Student: The target is the endonuclease NucS from Actinomycetota, possibly a single domain of it: MWVVTNKSGEQLRITVEEIEHDSSHELGVDPGLVKDGVEAHLQALLAEHVQLLGEGYTLIRREYMTAIGPVDLLCRDERGGCVAVEIKRRGEIDGVEQLTRYLELLNRDSVLAPVKGVFAAQQIKPQARTLATDRGIRCLTLDYDKMRGMDNDEYRLF

The starting design is a 90-residue minibinder: ERILKLKIEWIKNDDVYTLINNPLVLTRKNAKLILSASYDGKYSFLYEIPVEFIGKDGKKYKGILQLLFEYKDGKWEPLDFNFKDEIKEI

Folding the sequences together gives this model.
Amino acid sequence: MWVVTNKSGEQLRITVEEIEHDSSHELGVDPGLVKDGVEAHLQALLAEHVQLLGEGYTLIRREYMTAIGPVDLLCRDERGGCVAVEIKRRGEIDGVEQLTRYLELLNRDSVLAPVKGVFAAQQIKPQARTLATDRGIRCLTLDYDKMRGMDNDEYRLF
Amino acid sequence: ERILKLKIEWIKNDDVYTLINNPLVLTRKNAKLILSASYDGKYSFLYEIPVEFIGKDGKKYKGILQLLFEYKDGKWEPLDFNFKDEIKEI
Repeated sequence: MWVVTNKSGEQLRITVEEIEHDSSHELGVDPGLVKDGVEAHLQALLAEHVQLLGEGYTLIRREYMTAIGPVDLLCRDERGGCVAVEIKRRGEIDGVEQLTRYLELLNRDSVLAPVKGVFAAQQIKPQARTLATDRGIRCLTLDYDKMRGMDNDEYRLF
Repeated sequence: ERILKLKIEWIKNDDVYTLINNPLVLTRKNAKLILSASYDGKYSFLYEIPVEFIGKDGKKYKGILQLLFEYKDGKWEPLDFNFKDEIKEI
């Protein structure tokens, strides 16, 4: 049995009564996101479901303003530390560089510092992943196709 | 295709509502994967599941359950849930 509590203090109690394999199954219908997803839609989904970033994460603000523009999300991790999130459809070097500049500015604020970074994208290019890792920025892959492109039932609840 | 038969109870203000997916069996037809995220061997999945239940007034209601699961080290665990939009009387 699973028990989950939401932000409002309500609970779901989930009991698995039966698990079956259907030999004549259909693949699922396309998710609510359109192919190539709109960055604003991804930002909205992550803001509404911030625990996609990690258990215990909470949202401080969408579009947190800095001297060089708004950061997509500013969050707190489970320990209360600040986390700045950059969200892209395509995770390229430019996105990592932009997040780096936001982190530099945010870390000058003694109230917020230390501020960690998360680079979230539907596809993170190898060069961007290397750059992010070298700078201590965590990479988060956002996609639906990773489930479908894996021939491994392990990553499917159903 | 894996099929899960689930009993889902929603507890709100000490009231218990049995959420019914029609059919009562979760498949890719009646539960949609909306978004997934992965990092460091941890995977999170946001599902939308149409559900029905009987309210305290004896009337039928419907909604879309948003259910966030995590998969790590061979284990599934729900992290959060919400109803997407307004719950409506049928």

How does it sit?

Tutor: The structures here are models, so every effect on binding is a prediction, not a measurement. The binder's first strand pairs, backbone to backbone, with the target from Gln11 to Asp22, and its fourth strand pairs with target Thr141 and Asp143. Other side chains meet the target's helical Leu45, His49 and Leu52, and its tail, which ends at Phe158.

Student: Take p.Leu35Met + p.Leu65Phe + p.Tyr71His. Binder Leu35 touches target Leu42 and Leu45, Leu65 touches target Leu12, and Tyr71 meets target Glu154 and Tyr155. Which way, if any, does predicted binding move?

Tutor: Downward. Met35 additionally reaches target Leu52 and Tyr144, while Phe65 and His71 keep their partners. The binder's Ile8 and Leu33 lose some packing, but the contacts don't clearly explain the drop. The starting design remains the current lead.

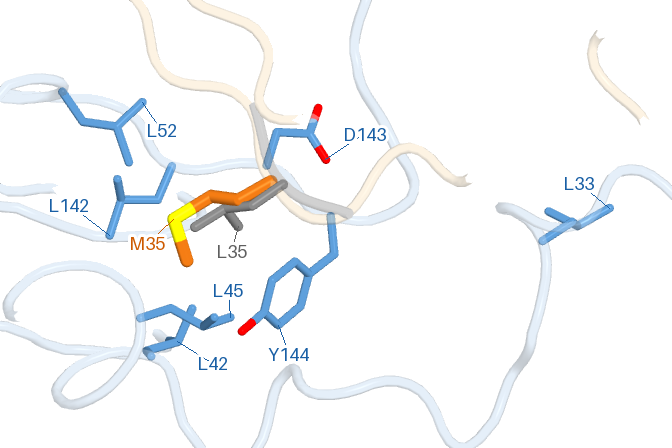
The p.Leu35Met site with target Leu42, Leu45, Leu52 and Tyr144; the old side chain is gray, the new one orange and target residues blue. Each close-up shows one of several predicted models, with close polar atoms joined by dashes; only those that persist from model to model count as bonds in the text.

Student: Ile8, in the first strand, rests on target Leu12 and Ile14. Up, down or flat in the model after p.Ile8Asn?

Tutor: Far down. Asn8 only grazes those residues. A polar amide probably makes a poor cover for this greasy patch, giving up water without finding hydrogen-bond partners.

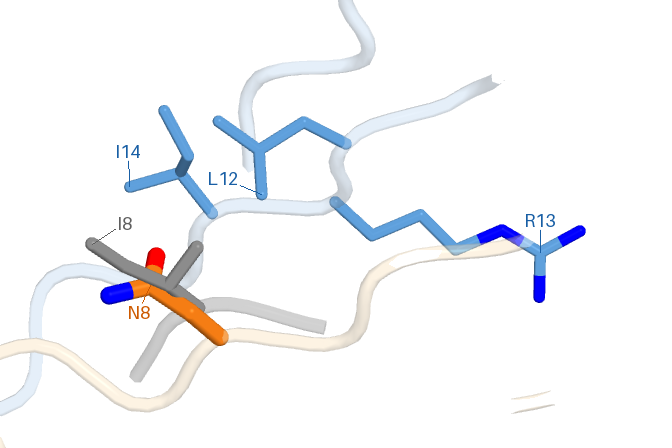
The p.Ile8Asn site with target Leu12, Arg13 and Ile14.

Student: Suppose we introduce p.Thr27Asp + p.Arg28Glu + p.Phe45Tyr. Binder Thr27 brushes target Phe158, Arg28 lies against target Leu27 and the like-charged Arg156, and Phe45 touches target Met147. What is predicted?

Tutor: Binding would probably weaken. Asp27 has no lasting contact, Glu28 meets target Phe158 without pairing with Arg156, and Tyr45 touches target Lys146 and Met147. Binder Arg2 loses its hydrogen bonds to the tail, which may be the cost.

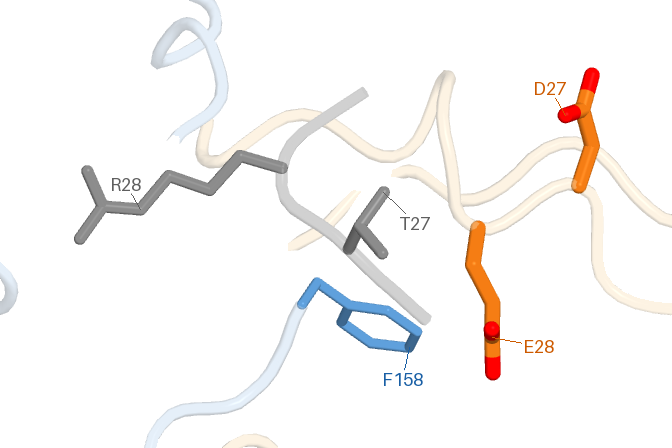
The p.Arg28Glu and p.Thr27Asp sites with target Phe158, the earlier binder superposed on the new pose.

Student: Tyr39, in the fourth strand, lies on target Leu53, Arg138 and Leu140, while Asn82 skims target Asn6 and His49. Is p.Tyr39Phe + p.Asn82Ser likely to harm binding?

Tutor: No, it is predicted to help, and this variant becomes the current lead. Phe39 adds target Val118 and Cys139, and neighboring Asp40 forms a salt bridge with target Arg138. Ser82 makes only slight contact. Losing the hydroxyl may let the ring settle into a mostly nonpolar pocket, though neither mutation appears alone.

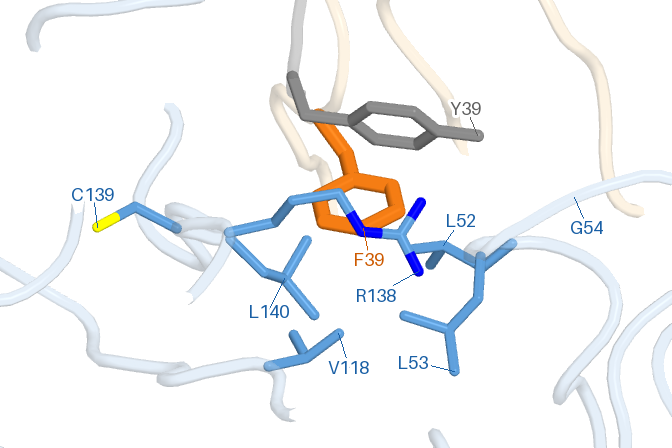
The p.Tyr39Phe site with target Leu53, Val118, Arg138, Cys139 and Leu140.

Student: Binder Leu4 touches target Ile19 and Leu157, Arg28 meets target Arg156 and bonds to the Phe158 backbone, and Ala37 touches target Leu52. In what direction would p.Leu4Ala + p.Arg28Glu + p.Ala37Ser move modeled binding?

Tutor: Sharply downward. Ala4 touches only target Phe158, Glu28 lets go of the tail, and Ser37 bonds to the target's Leu52 backbone. Lost hydrophobic bulk and a looser tail are plausible causes. Both variants carrying Glu28 fare worse, although neither isolates it.

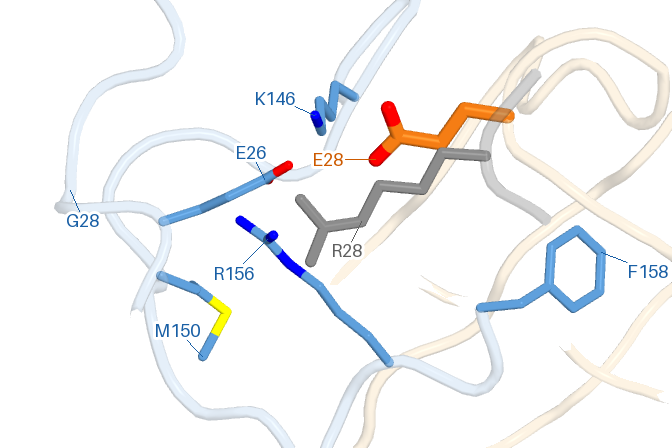
The p.Arg28Glu site with target Glu26, Lys146, Arg156 and Phe158.

Student: Binder Ile3 pairs with the target's Glu20 backbone and touches Asp22, Leu35 contacts target Leu45 and Leu142, and Tyr47 rests on target Phe158. Up, down or flat for p.Ile3Glu + p.Leu35Ile + p.Tyr47Trp?

Tutor: Down, by prediction. Glu3 loses the strand pairing, perhaps repelled by that acidic stretch of the target. Ile35 trades target Leu142 for Leu52, and Trp47 moves to target Leu157, so the blame may be shared.

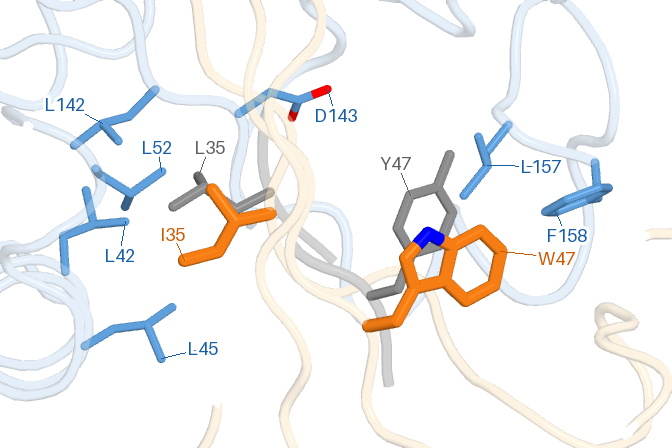
The p.Leu35Ile and p.Tyr47Trp sites with target Leu45, Leu52, Leu142, Leu157 and Phe158.

Student: Leu6, in the first strand, sits against target Ile14 and Val16. Suppose it is shortened by p.Leu6Val?

Tutor: Probably little change in predicted binding. Val6 reaches the same partners, so a smaller nonpolar residue seems sufficient. The current lead keeps leucine.

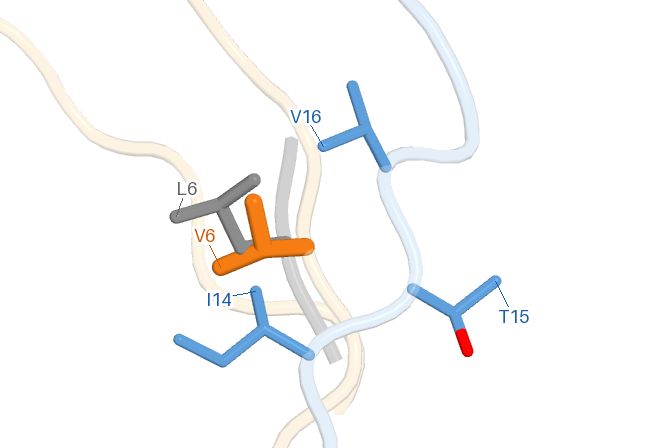
The p.Leu6Val site with target Ile14, Thr15 and Val16.

Student: Binder Ile11 pairs with the target's Gln11 backbone and leans on Gln11 and Arg13. Is p.Ile11Gln likely to be harmful?

Tutor: No, likely neutral in the model, and it isn't kept. The packing goes but the backbone pairing survives, suggesting that the backbone does most of the work here.

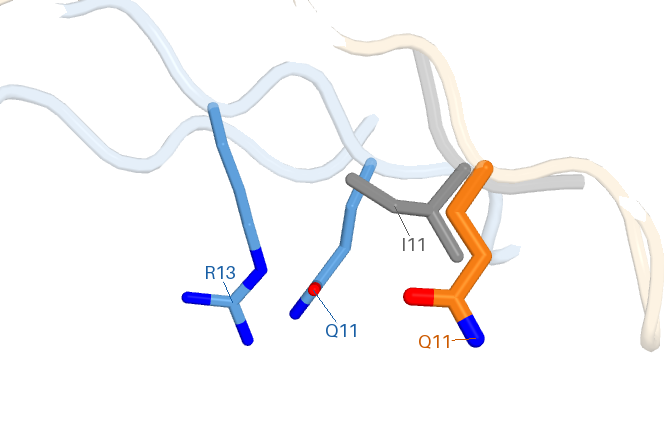
The p.Ile11Gln site with target Gln11 and Arg13.

Student: Phe45, in the fifth strand, now rests on target Tyr155. Which way would p.Phe45Glu move predicted binding?

Tutor: Upward, making this variant the current lead. Glu45 lies against target Arg156 and hydrogen-bonds to the Leu157 backbone. Binder Arg2, Leu33 and Tyr47 also gain tail contacts, while some packing by Arg2 and Leu4 is lost. An acid plausibly suits the positive arginine and exposed backbone better than an aromatic ring does.

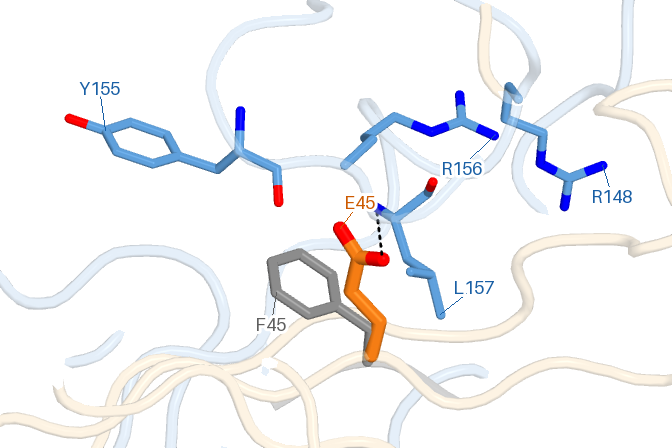
The p.Phe45Glu site with target Tyr155, Arg156 and Leu157.

Student: Binder Asp14 sits in a loop with no lasting target contact. Up, down or flat after p.Asp14Gly?

Tutor: Flat, the model says. Gly14 also stays clear of the target, which probably explains the indifference. The current lead stands.

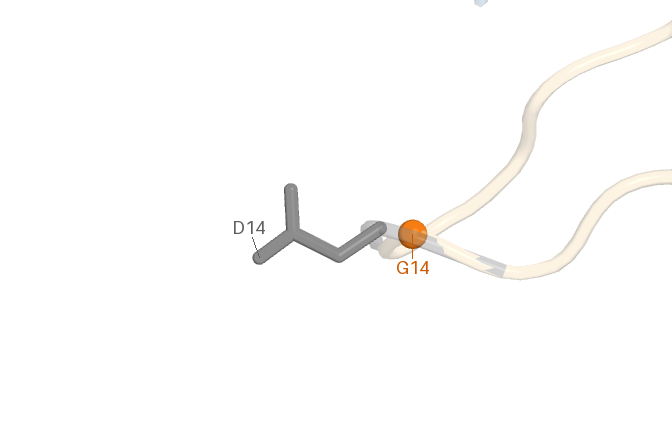
The p.Asp14Gly site, with no target residue near enough to draw.

Student: Suppose we make p.Ile8Leu + p.Ile11Arg + p.Leu79Asn. Binder Ile8 now touches target Ile14, Ile11 meets target Gln11 and Arg13, and Leu79 touches target Gln51 and Glu55.

Tutor: Expected binding hardly changes, and none is carried forward. Leu8 still covers target Ile14, consistent with that position needing a nonpolar residue. Arg11 keeps the backbone pairing despite nearing the like-charged target Arg13, and Asn79 hydrogen-bonds with target Gln51. Small gains and losses could be canceling.

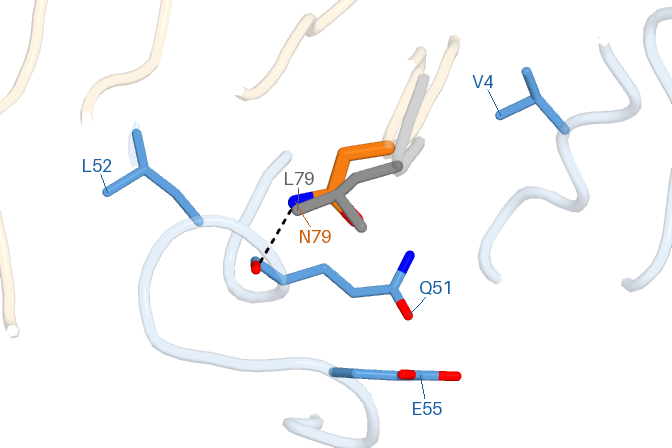
The p.Leu79Asn site with target Gln51, Leu52 and Glu55.

Student: By now binder Glu1 only grazes target His21, Ser23 and Phe158, Glu70 has no stable partner, and Glu77 brushes target Trp2. Is p.Glu1Ser + p.Glu70Gln + p.Glu77Lys likely to be harmful?

Tutor: No, likely beneficial in the model, and it becomes the current lead. Ser1 pairs with the target's Asp22 backbone and touches Phe158, Gln70 bonds to the target's Leu52 backbone, and Lys77 forms a salt bridge with target Glu55. Shedding negative charge near acidic target residues probably helps, but the credit can't be divided.

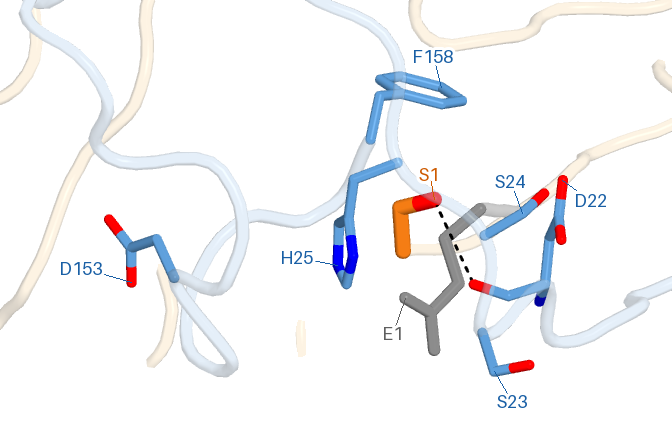
The p.Glu1Ser site with target Asp22, Ser23, His25 and Phe158.

Student: Binder Ala37 touches target Leu52, Gln70 bonds to that residue's backbone, and Leu46 rests on target His49. Where would p.Ala37Arg + p.Leu46His + p.Gln70Lys take predicted binding?

Tutor: Steeply downward. The binder shifts, Arg37 and Lys70 hold nothing steadily, and His46 ends up at target Phe158. Long, charged side chains may fit badly beside the target's Leu52, particularly where only an alanine sat.

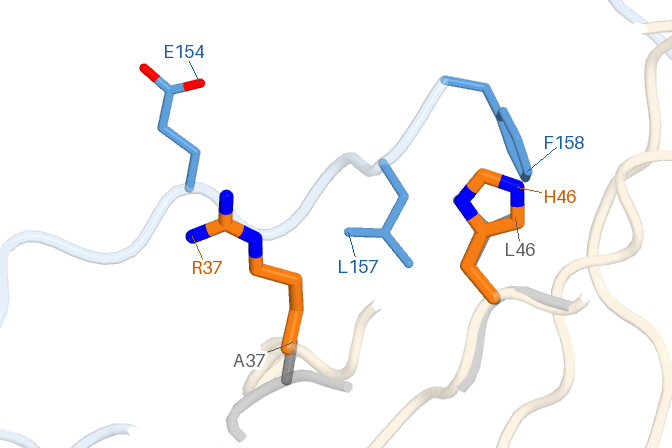
The p.Ala37Arg and p.Leu46His sites with target Glu154, Leu157 and Phe158, the earlier binder superposed on the new pose.

Student: Binder Ile3 and Ser36 pair with the backbones of target Glu20 and Asp143 respectively, and Tyr47 both touches and hydrogen-bonds to target Phe158. Up, down or flat with p.Ile3Met + p.Ser36Ala + p.Tyr47Lys?

Tutor: Far down, as modeled. The pose shifts and the first strand slips register, with Met3 pairing to target Ile19. Ala36 and Lys47 lose their hold. Removing the ring beside the tail may contribute, though the cause isn't isolated.

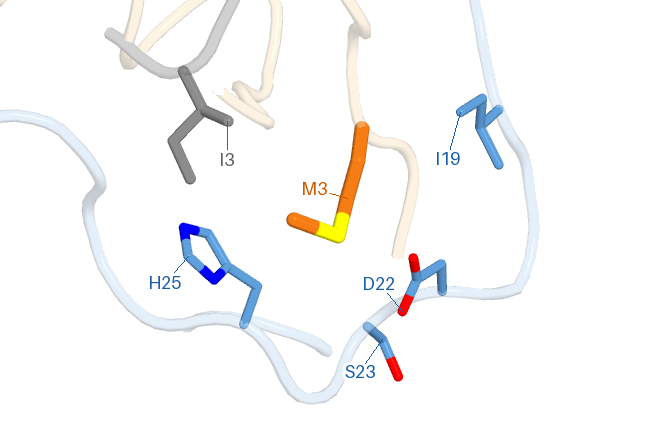
The p.Ile3Met site with target Ile19, Asp22, Ser23 and His25, the earlier binder superposed on the new pose.

Student: Binder Ser1 bonds to target Asp22, Arg28 holds target Arg156 and Phe158, and Leu35 nestles among target Leu45, Leu142 and Tyr144. Suppose we introduce p.Ser1Met + p.Arg28Trp + p.Leu35Arg?

Tutor: Predicted binding would weaken greatly, with the binder in a different pose altogether. Met1 grazes target Trp2, Arg35 grazes target Tyr64 and Ala67, and Trp28 finds no steady partner. Placing a charge in Leu35's hydrophobic pocket is a likely culprit, though the other mutations remove contacts too.

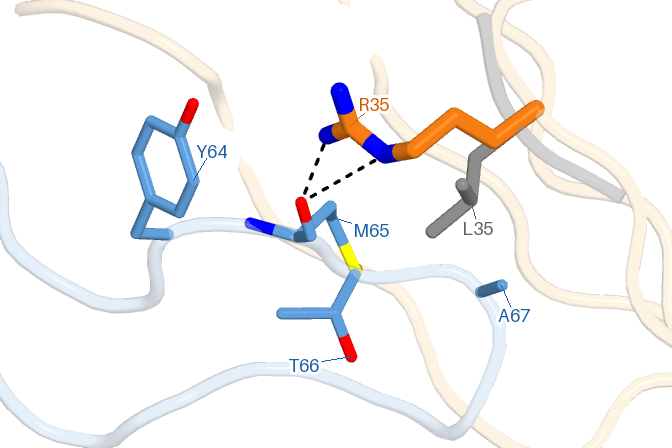
The p.Leu35Arg site with target Tyr64, Met65, Thr66 and Ala67, the earlier binder superposed on the new pose.

Student: Binder Lys32 only brushes target Pro31, and Phe83 only brushes target Glu10. Is p.Lys32Arg + p.Phe83Gly likely to be harmful?

Tutor: Yes, the prediction is worse. Neither new residue stays in touch with the target, but such slight losses explain little. Glycine might loosen the binder's own strand.

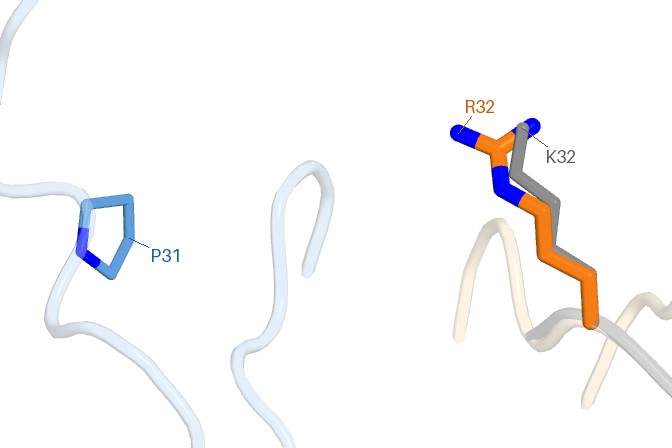
The p.Lys32Arg site with target Pro31.

Student: Binder Ser1 meets target Asp22 and Phe158, Thr27 skims that same Phe158, and Leu33 lies on target Arg156. Which way does p.Ser1His + p.Thr27Ile + p.Leu33Glu move computed binding?

Tutor: Strongly downward, and the pose shifts. His1 merely grazes target Asp22, Glu33 grazes target Tyr155, and Ile27 has no lasting contact. Binder Arg2 also loses target Arg156 and Leu157, so a disturbed grip on the tail may be responsible.

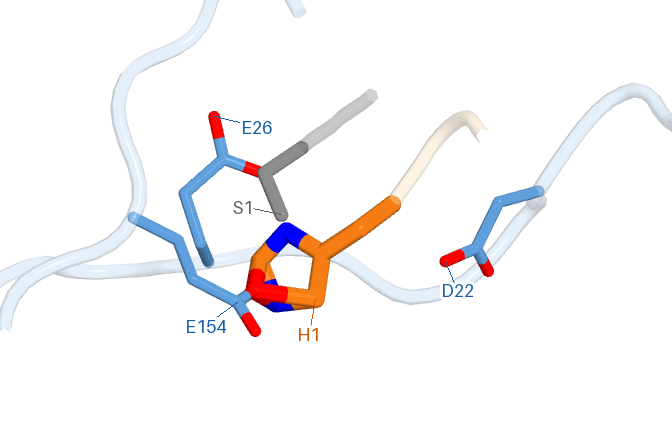
The p.Ser1His site with target Asp22, Glu26 and Glu154, the earlier binder superposed on the new pose.

Student: Which design comes out best overall?

Tutor: The one carrying p.Glu1Ser + p.Tyr39Phe + p.Phe45Glu + p.Glu70Gln + p.Glu77Lys + p.Asn82Ser. It is predicted to bind far better than the start, with a confidently modeled interface. Its sequence is: SRILKLKIEWIKNDDVYTLINNPLVLTRKNAKLILSASFDGKYSELYEIPVEFIGKDGKKYKGILQLLFQYKDGKWKPLDFSFKDEIKEI

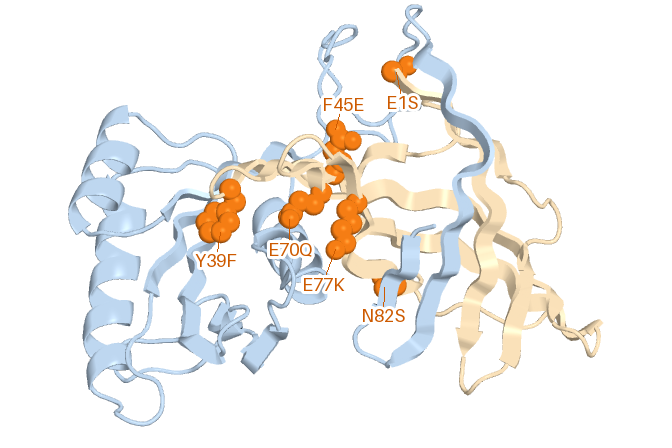
The whole final complex, with the target pale blue, the binder pale orange and side chains that differ from the start as orange spheres.

Student: So what does this target want from a binder?

Tutor: The predictions favor backbone pairing along the target's Gln11 to Asp22 stretch and at its Thr141 and Asp143, supported by nonpolar side chains. Binder position 8 needs a hydrophobic residue against target Ile14, whereas position 6 accepts valine and position 11 tolerates glutamine. At the target's tail they favor glutamate at binder position 45.

Evidence from combined mutations is less certain. It favors leucine at binder positions 4 and 35, a small residue at 37 and phenylalanine at 39 for the hydrophobic surfaces, with Arg28 and Tyr47 holding the tail. It also favors serine at 1, glutamine at 70 and lysine at 77, the last facing target Glu55.

The predictions argue against polar or charged residues on the greasy patches, acids beside the target's acidic stretches, and changes that disturb the strand register or release the tail.